Tuning a nanobody against a Chryseobacterium DUF4878 protein

The target is a DUF4878 domain-containing protein from an unclassified Chryseobacterium. The site in question is mostly helical, with a few strand and loop residues, and it mixes tyrosines and leucines with charged side chains.

Target sequence: MSCQKKENNSNNEPLIAVIKLNSAEEIKNFKEALNYLDVDKVYSKYSKPLGITPEEYWKELVNTSYQFSRDKKFTNVFKYYDYNIITEKKDENECLINFIPYKNGLKSVTYTLNFKDGKWKIINIDYMP

The binder is a 120-residue nanobody, which starts as: QVKLQQSGGGLVQPGGSLRLSCAASESFFGLTKSGWYRQAPGNQRELVATINILDKTTYADSVKGRFTISRDNAKNTVYLQMNNLEPGDTAVYYCNLISVSLILTLDEYWGQGTQVTVSS

Predicted starting complex, target first:
């Protein structure tokens, strides 16, 4: 069982996947990021109304977020690392990681991870304003 | 609250041209798709043209080669250039904007409508 009850356990494999996804996105290493992200599951509901693929949407979002974060309030978890982290095991193959900021902005950012093919991958990201 | 303000409609003779404008009241921090729809009396609203953030466009078959959708991001405005107008183009034209914010909030906005009338 790789998802743990303690919110600050940095050895948690699902938490490591979130960290690595965000680090890869920050340097626009999309190939590396795909090891930790199911891009179709996370972004298809947003890309379809816009008439672009989930991967096109994701890459544009990352590019826009990076530029936006220099000038505006972007909510990438690791740009505002002052968070309380709460993990919740849903079942053997599903884990939620909730990042709760101590300061202004979002109430939370929740990552849903699924274990498949020997890996934990992000399959959903929920922002709570 | 975002508002879409339309302008540029009116009465025109067959073969004439009009340019419709659709200005958003504020900038969007996210990804968007804009479009134009039209509705003639007694008909359902139909898609005319779309443009997405990658500048990919689509057109209804009935307007291909005559209408051009474009945008000016600096002015938060989407345009529909309508050339070689026909009586069948007579309708109320509505602009539409779909946006997804940086926090993944999906919103849809509609303009107030602009009458285009093509008559001899």
């Amino acid at each position: 069982m790789s998802c743990q009850k303690k919110e600050n356990n940095s050895n948690n494999e699902p938490l490591i996947a979130v960290i690595k996804l965000n680090s890869a996105e920050e340097i626009k290493n999309f190939k590396e990021a795909l090891n930790y992200l199911d891009v179709d599951k996370v972004y298809s509901k947003y890309s379809k109304p816009l008439g672009i693929t989930p991967e096109e949407y994701w890459k544009e979002l990352v590019n826009t977020s990076y530029q936006f974060s220099r000038d505006k309030k972007f909510t990438n978890v690791f740009k505002y690392y002052d968070y309380n982290i709460i993990t919740e095991k849903k079942d053997e193959n599903e884990c939620l990681i909730n990042f709760i900021p101590y300061k202004n902005g979002l109430k939370s950012v929740t990552y849903t991870l699924n274990f498949k093919d020997g890996k934990w991958k992000i399959i959903n990201i929920d922002y709570m304003p | 609250q975002v508002k879409l303000q339309q302008s540029g409609g009116g009465l025109v003779q067959p073969g004439g041209s009009l340019r419709l404008s659709c200005a958003a009241s504020e900038s969007f921090f996210g990804l968007t798709k804009s479009g134009w729809y039209r509705q003639a009396p007694g008909n359902q609203r139909e898609l005319v043209a779309t443009i997405n953030i990658l500048d990919k466009t689509t057109y209804a078959d009935s307007v291909k080669g005559r209408f051009t959708i474009s945008r000016d991001n600096a002015k938060n405005t989407v345009y529909l250039q309508m050339n070689n107008l026909e009586p069948g183009d007579t309708a109320v034209y509505y602009c539409n904007l779909i946006s997804v914010s940086l926090i993944l909030t999906l919103d849809e906005y509609w303009g107030q409508g602009t009458q285009v009338t093509v008559s001899s």

Every structure and every effect on binding described here is a computed prediction, not a measurement. Residues are numbered sequentially along each chain, with no antibody numbering scheme. Each candidate is made from the best design so far, called the reference, and compared with it.

Which way does L54→H, in the binder's CDR2 loop, shift affinity? Neither way: predicted affinity is about the same, and the reference keeps its leucine. L54 rests against target I52, E56 and E60, whereas histidine only grazes them. Elsewhere, binder I53 picks up target E60 and binder I103 picks up target F74, while binder I98 loses target L50. These gains and losses may simply cancel.

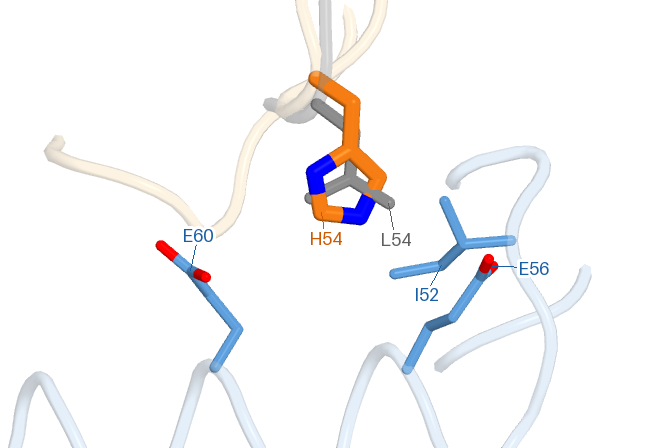
L54→H, with the old side chain in gray, the new one in orange, and target I52, E56 and E60 in blue. Here and below, any dashes link polar atoms that lie close in one sampled model; the text follows the consensus of the predictions, so the two can differ.

Is the effect of I103→E, in CDR3, positive, negative or null? It is predicted to be positive, and this candidate becomes the reference. The isoleucine lies against target L106 and Y127. Glutamate keeps the Y127 contact and forms a salt bridge with target K107. Pairing opposite charges seems to outweigh the lost hydrophobic contacts, which include the one between binder L102 and target F68.

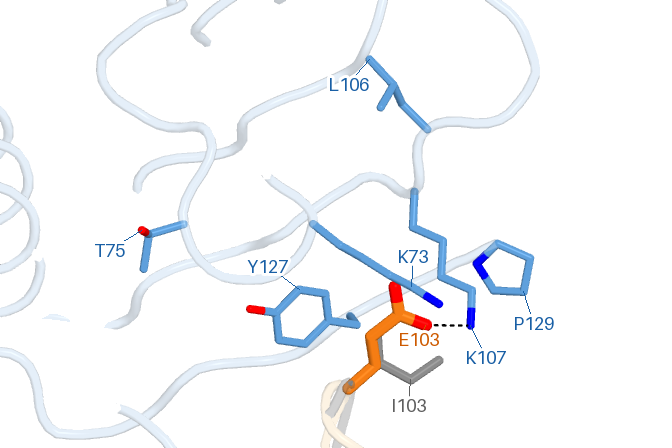
I103→E among target residues including L106, K107 and Y127.

How does L106→I, in the binder's CDR3, compare with the reference? It comes out ahead in predicted affinity and is carried forward. Leucine here touches target P49, while isoleucine meets target Y46. The two side chains are the same size but branch differently, so the gain may come from a better fit against the broad tyrosine ring.

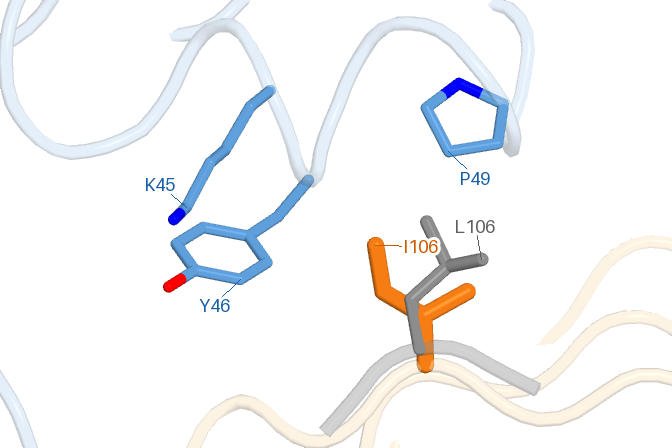
Binder L106→I beside target K45, Y46 and P49.

Does the binder hold on as well with the same swap nearby, L104→I? No, its predicted hold is far weaker, and leucine stays. L104 sits among four target tyrosines: Y43, Y46, Y57 and Y127. Isoleucine reaches only target K45 and Y46. Binder L102 also loses target T64, and binder E103 loses target Y127. Branching next to the backbone probably keeps the side chain from settling into this aromatic pocket, disturbing the loop around it.

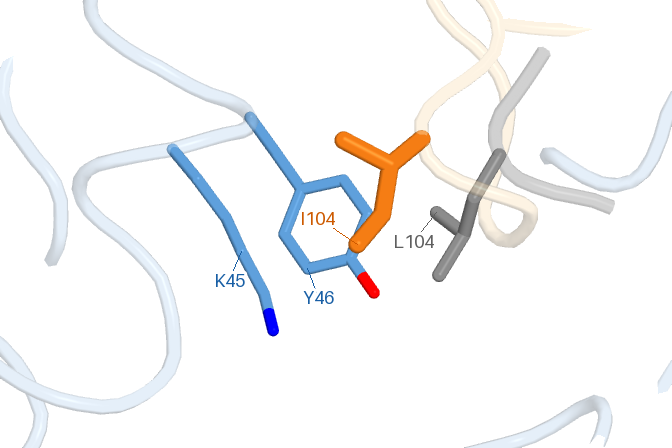
L104→I near target K45 and Y46, with the old binder laid onto the new pose.

Is S101→K, in CDR3, predicted to strengthen or weaken binding? It is predicted to weaken it, so the mutation is dropped. Serine and lysine both just brush target Y57, and the contacts do not explain the difference.

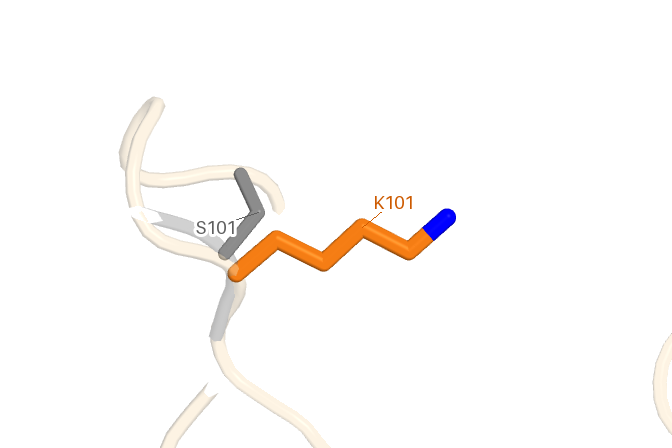
S101→K, with no target residue close enough to be drawn.

Is binding worse or better with L31→I in CDR1 plus S99→H and S101→D in CDR3? Predicted binding is better, and all three enter the reference. Binder I31 keeps the leucine's contacts with target Y57, E60 and L61 and adds target L50. Position 99 has no stable contact before or after, and position 101 still only skims target Y57. Broader hydrophobic packing at position 31 is one possible explanation, but the mutations arrive together and none can take the credit alone.

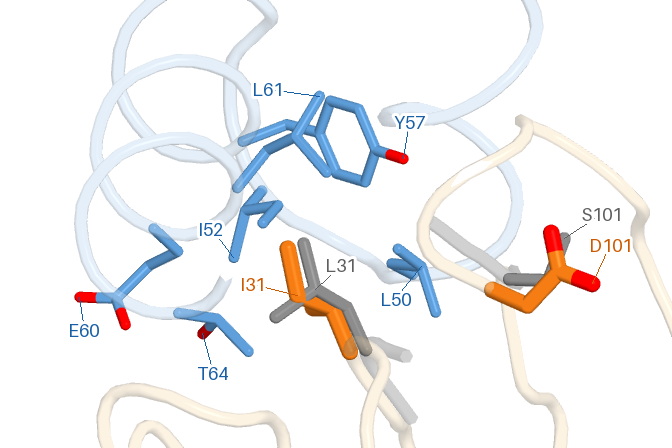
L31→I and S101→D with target residues including L50, Y57, E60 and L61.

In which direction does I31→R move affinity? Sharply downward, according to the prediction, so isoleucine remains. Arginine makes a salt bridge with target E60 and a hydrogen bond to target T64, but gives up target L50, Y57 and L61. Binder K33 also loses its hydrogen bond to the backbone of target P49, and binder L102 loses target T64. The new polar bonds apparently cannot pay for placing a long, charged side chain where a compact hydrophobic one fits.

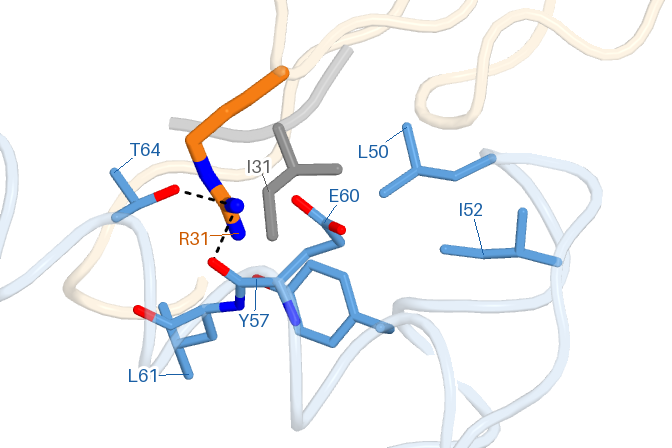
I31→R with target residues including L50, Y57, E60 and T64.

Does E103→A have a positive, negative or null effect on affinity? The computed effect is negative, and glutamate is retained. Alanine still touches target K107 and Y127 but cannot form the salt bridge, and a new contact between binder I53 and target E60 does not make up the loss. Since both isoleucine and alanine trail glutamate here, the charge pair is probably what matters.

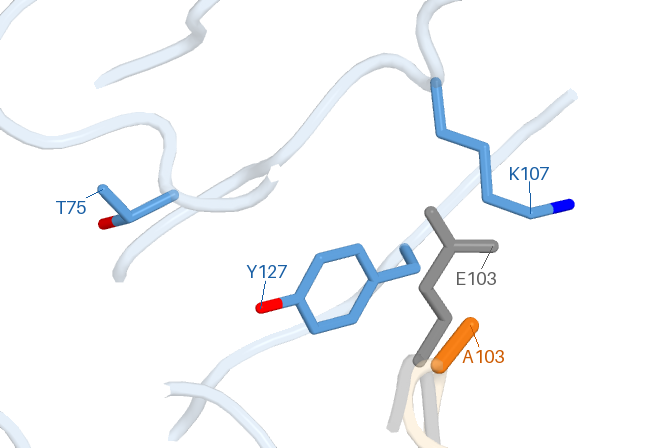
E103→A beside target T75, K107 and Y127.

How does a candidate with F28→L in CDR1 and I53→V and K56→S in CDR2 measure up? It closely matches the reference in predicted affinity and is not adopted. Valine at position 53 meets target I52 just as isoleucine does, and positions 28 and 56 have no lasting contact either way. Binder K56 forms a salt bridge with target E56 in the starting design, but that pairing is already absent from the reference, so there seems to be little to lose.

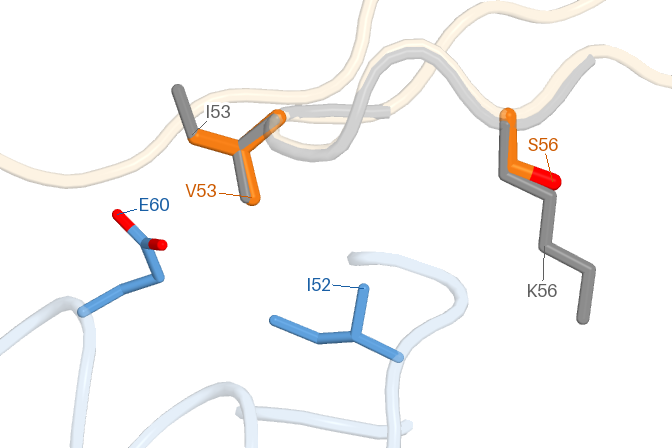
I53→V and K56→S near target I52 and E60.

Does the binder grip the target as well with L102→D in CDR3? No, the modelled grip is weaker, and leucine is kept. L102 leans on target T64, while aspartate makes only glancing contact with target L61, F68, K73 and Y127. Binder I53 gains target E60. The likely cost is trading a packed side chain for a charge in largely hydrophobic surroundings, with no salt bridge to K73 in return.

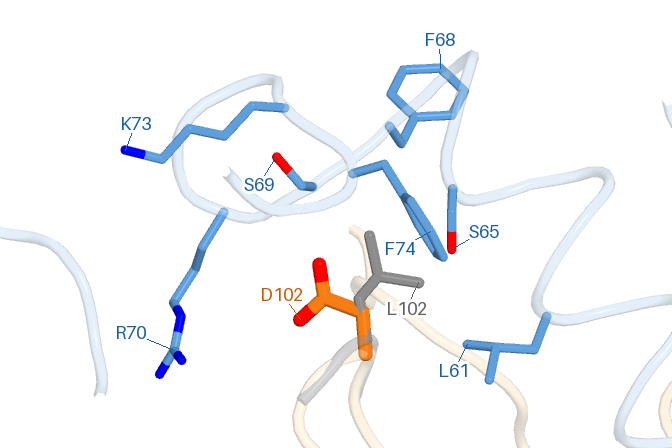
L102→D among target residues including L61, F68, K73 and F74.

Do I31→V, T32→S and L102→P together strengthen or weaken binding? They are predicted to weaken it greatly, and none is kept. The shorter valine holds target L50, Y57 and E60 but loses L61, while position 32 only grazes target L50 either way. Proline exchanges target T64 for L61 and F74, and binder I53 gains target E60. Thinner packing in CDR1 or a constrained CDR3 backbone could be responsible, but this candidate cannot separate the causes.

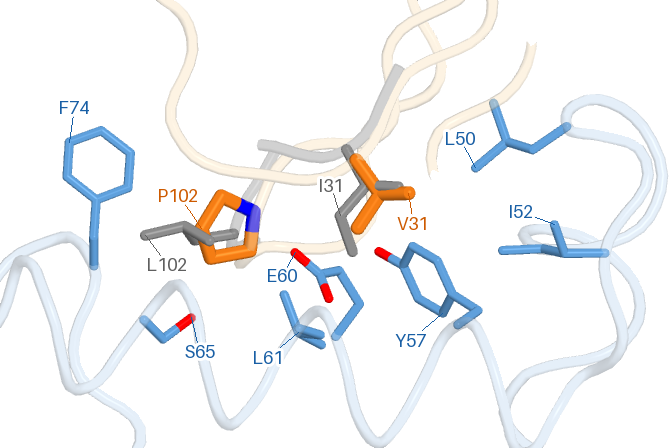
I31→V and L102→P with target residues including L50, Y57, L61 and F74.

Is binding better or worse with L104→V? It is predicted to be far worse, and the reference stands. Of the four target tyrosines around leucine, valine keeps only Y46. Binder K33 and I98 both lose their contacts with target P49, and binder E103 loses target Y127, although binder I53 gains target E60. Valine branches next to the backbone just as isoleucine does, which suggests that this pocket needs leucine's shape and reach as well as its hydrophobicity.

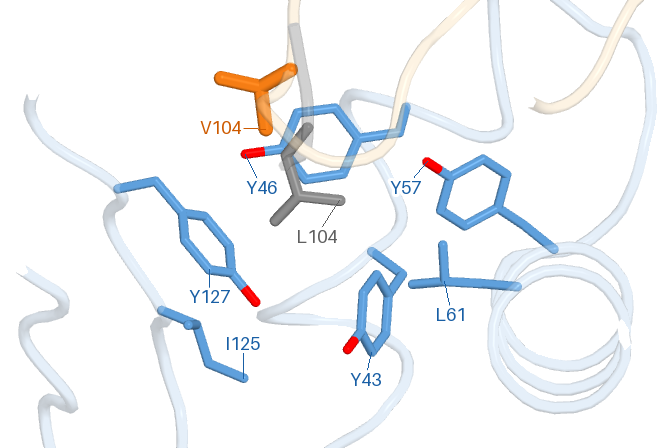
L104→V among target residues including Y43, Y46, Y57 and Y127.

Which way does affinity go with F29→R, K33→Y and L54→I? Predicted affinity falls steeply, and the candidate is set aside. In the reference, binder F29 lies against target F68, binder K33 bonds to the backbone of target P49 and touches L50, and binder L54 covers target I52, E56 and E60. The mutant cannot be placed reliably on the target, so there are no new contacts to interpret and no single mutation to blame.

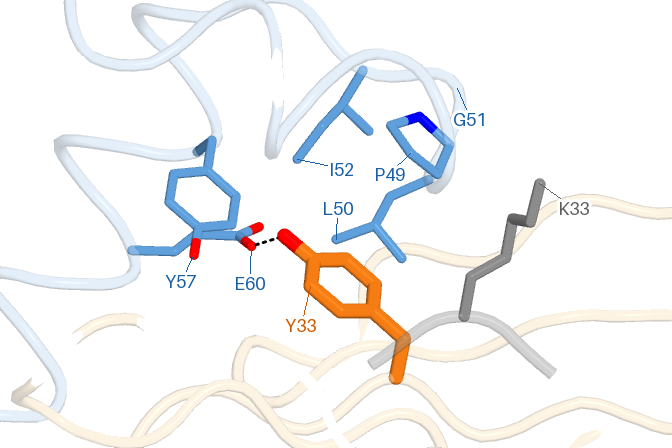
K33→Y with target residues including P49, L50, G51 and I52.

Is the effect of D101→E positive, negative or null? It is strongly negative in the prediction, so aspartate stays. Both acids skim target Y57, and glutamate also brushes target K107, while binder I53 gains target E60. These small changes do not explain why one extra methylene group costs so much.

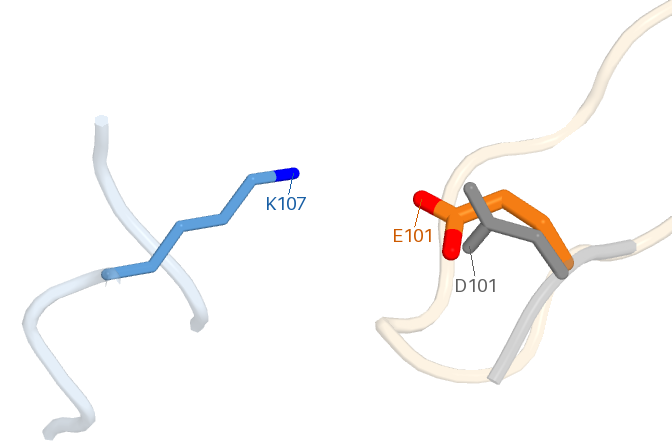
D101→E near target K107.

How does a CDR3 carrying V100→K, L102→V and T105→S compare with the reference? It falls far short in predicted affinity and is discarded. In the reference, binder V100 nestles against target Y46, L50 and Y57, binder L102 meets target T64, and binder T105 grazes target K107. No trustworthy bound arrangement emerges for the mutant. Forcing lysine into the hydrophobic spot at position 100 is a plausible cause, though the other two mutations may contribute.

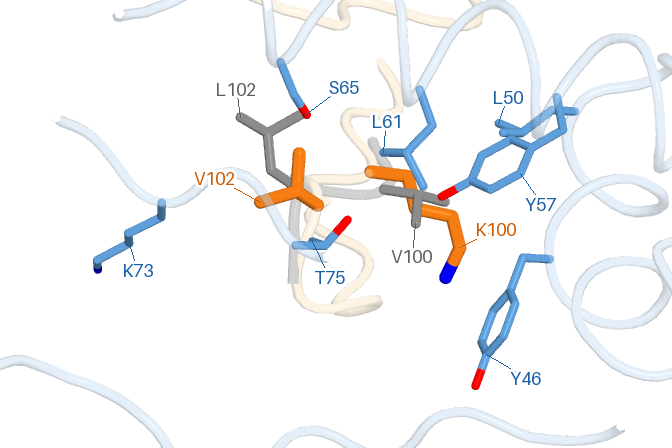
V100→K and L102→V with target residues including Y46, L50, Y57 and L61.

The best design carries L31→I, S99→H, S101→D, I103→E and L106→I. It is predicted to bind far better than the starting nanobody, and its interface is modelled with confidence.

Final sequence: QVKLQQSGGGLVQPGGSLRLSCAASESFFGITKSGWYRQAPGNQRELVATINILDKTTYADSVKGRFTISRDNAKNTVYLQMNNLEPGDTAVYYCNLIHVDLELTIDEYWGQGTQVTVSS

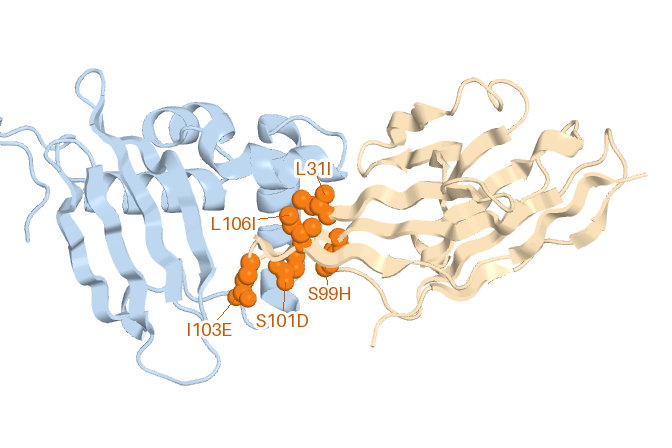
The whole final complex, with the target in pale blue, the binder in pale orange and the side chains that differ from the start as orange spheres.

So what does this target want from a binder? The predictions favor closely fitted hydrophobic side chains with one well-placed charge beside them. In CDR3, that means leucine at 104 for the pocket of target Y43, Y46, Y57 and Y127, isoleucine at 106 against target Y46, and glutamate at 103 to pair with target K107. Leucine at 102 is preferred to aspartate. In CDR1, isoleucine at 31 spans target L50, Y57, E60 and L61.

Binder F29, I98 and V100 add hydrophobic packing, and binder K33 and N52 hydrogen bond to the target backbone at P49 and G51, though none of these is tested alone. The CDR2 positions 53, 54 and 56 look more forgiving.

The predictions argue against isoleucine or valine at binder position 104, arginine at 31 and aspartate at 102. They also disfavor lysine or glutamate at 101, even though that position hardly meets the target. Above all, they favor a new salt bridge only where the central hydrophobic packing survives it.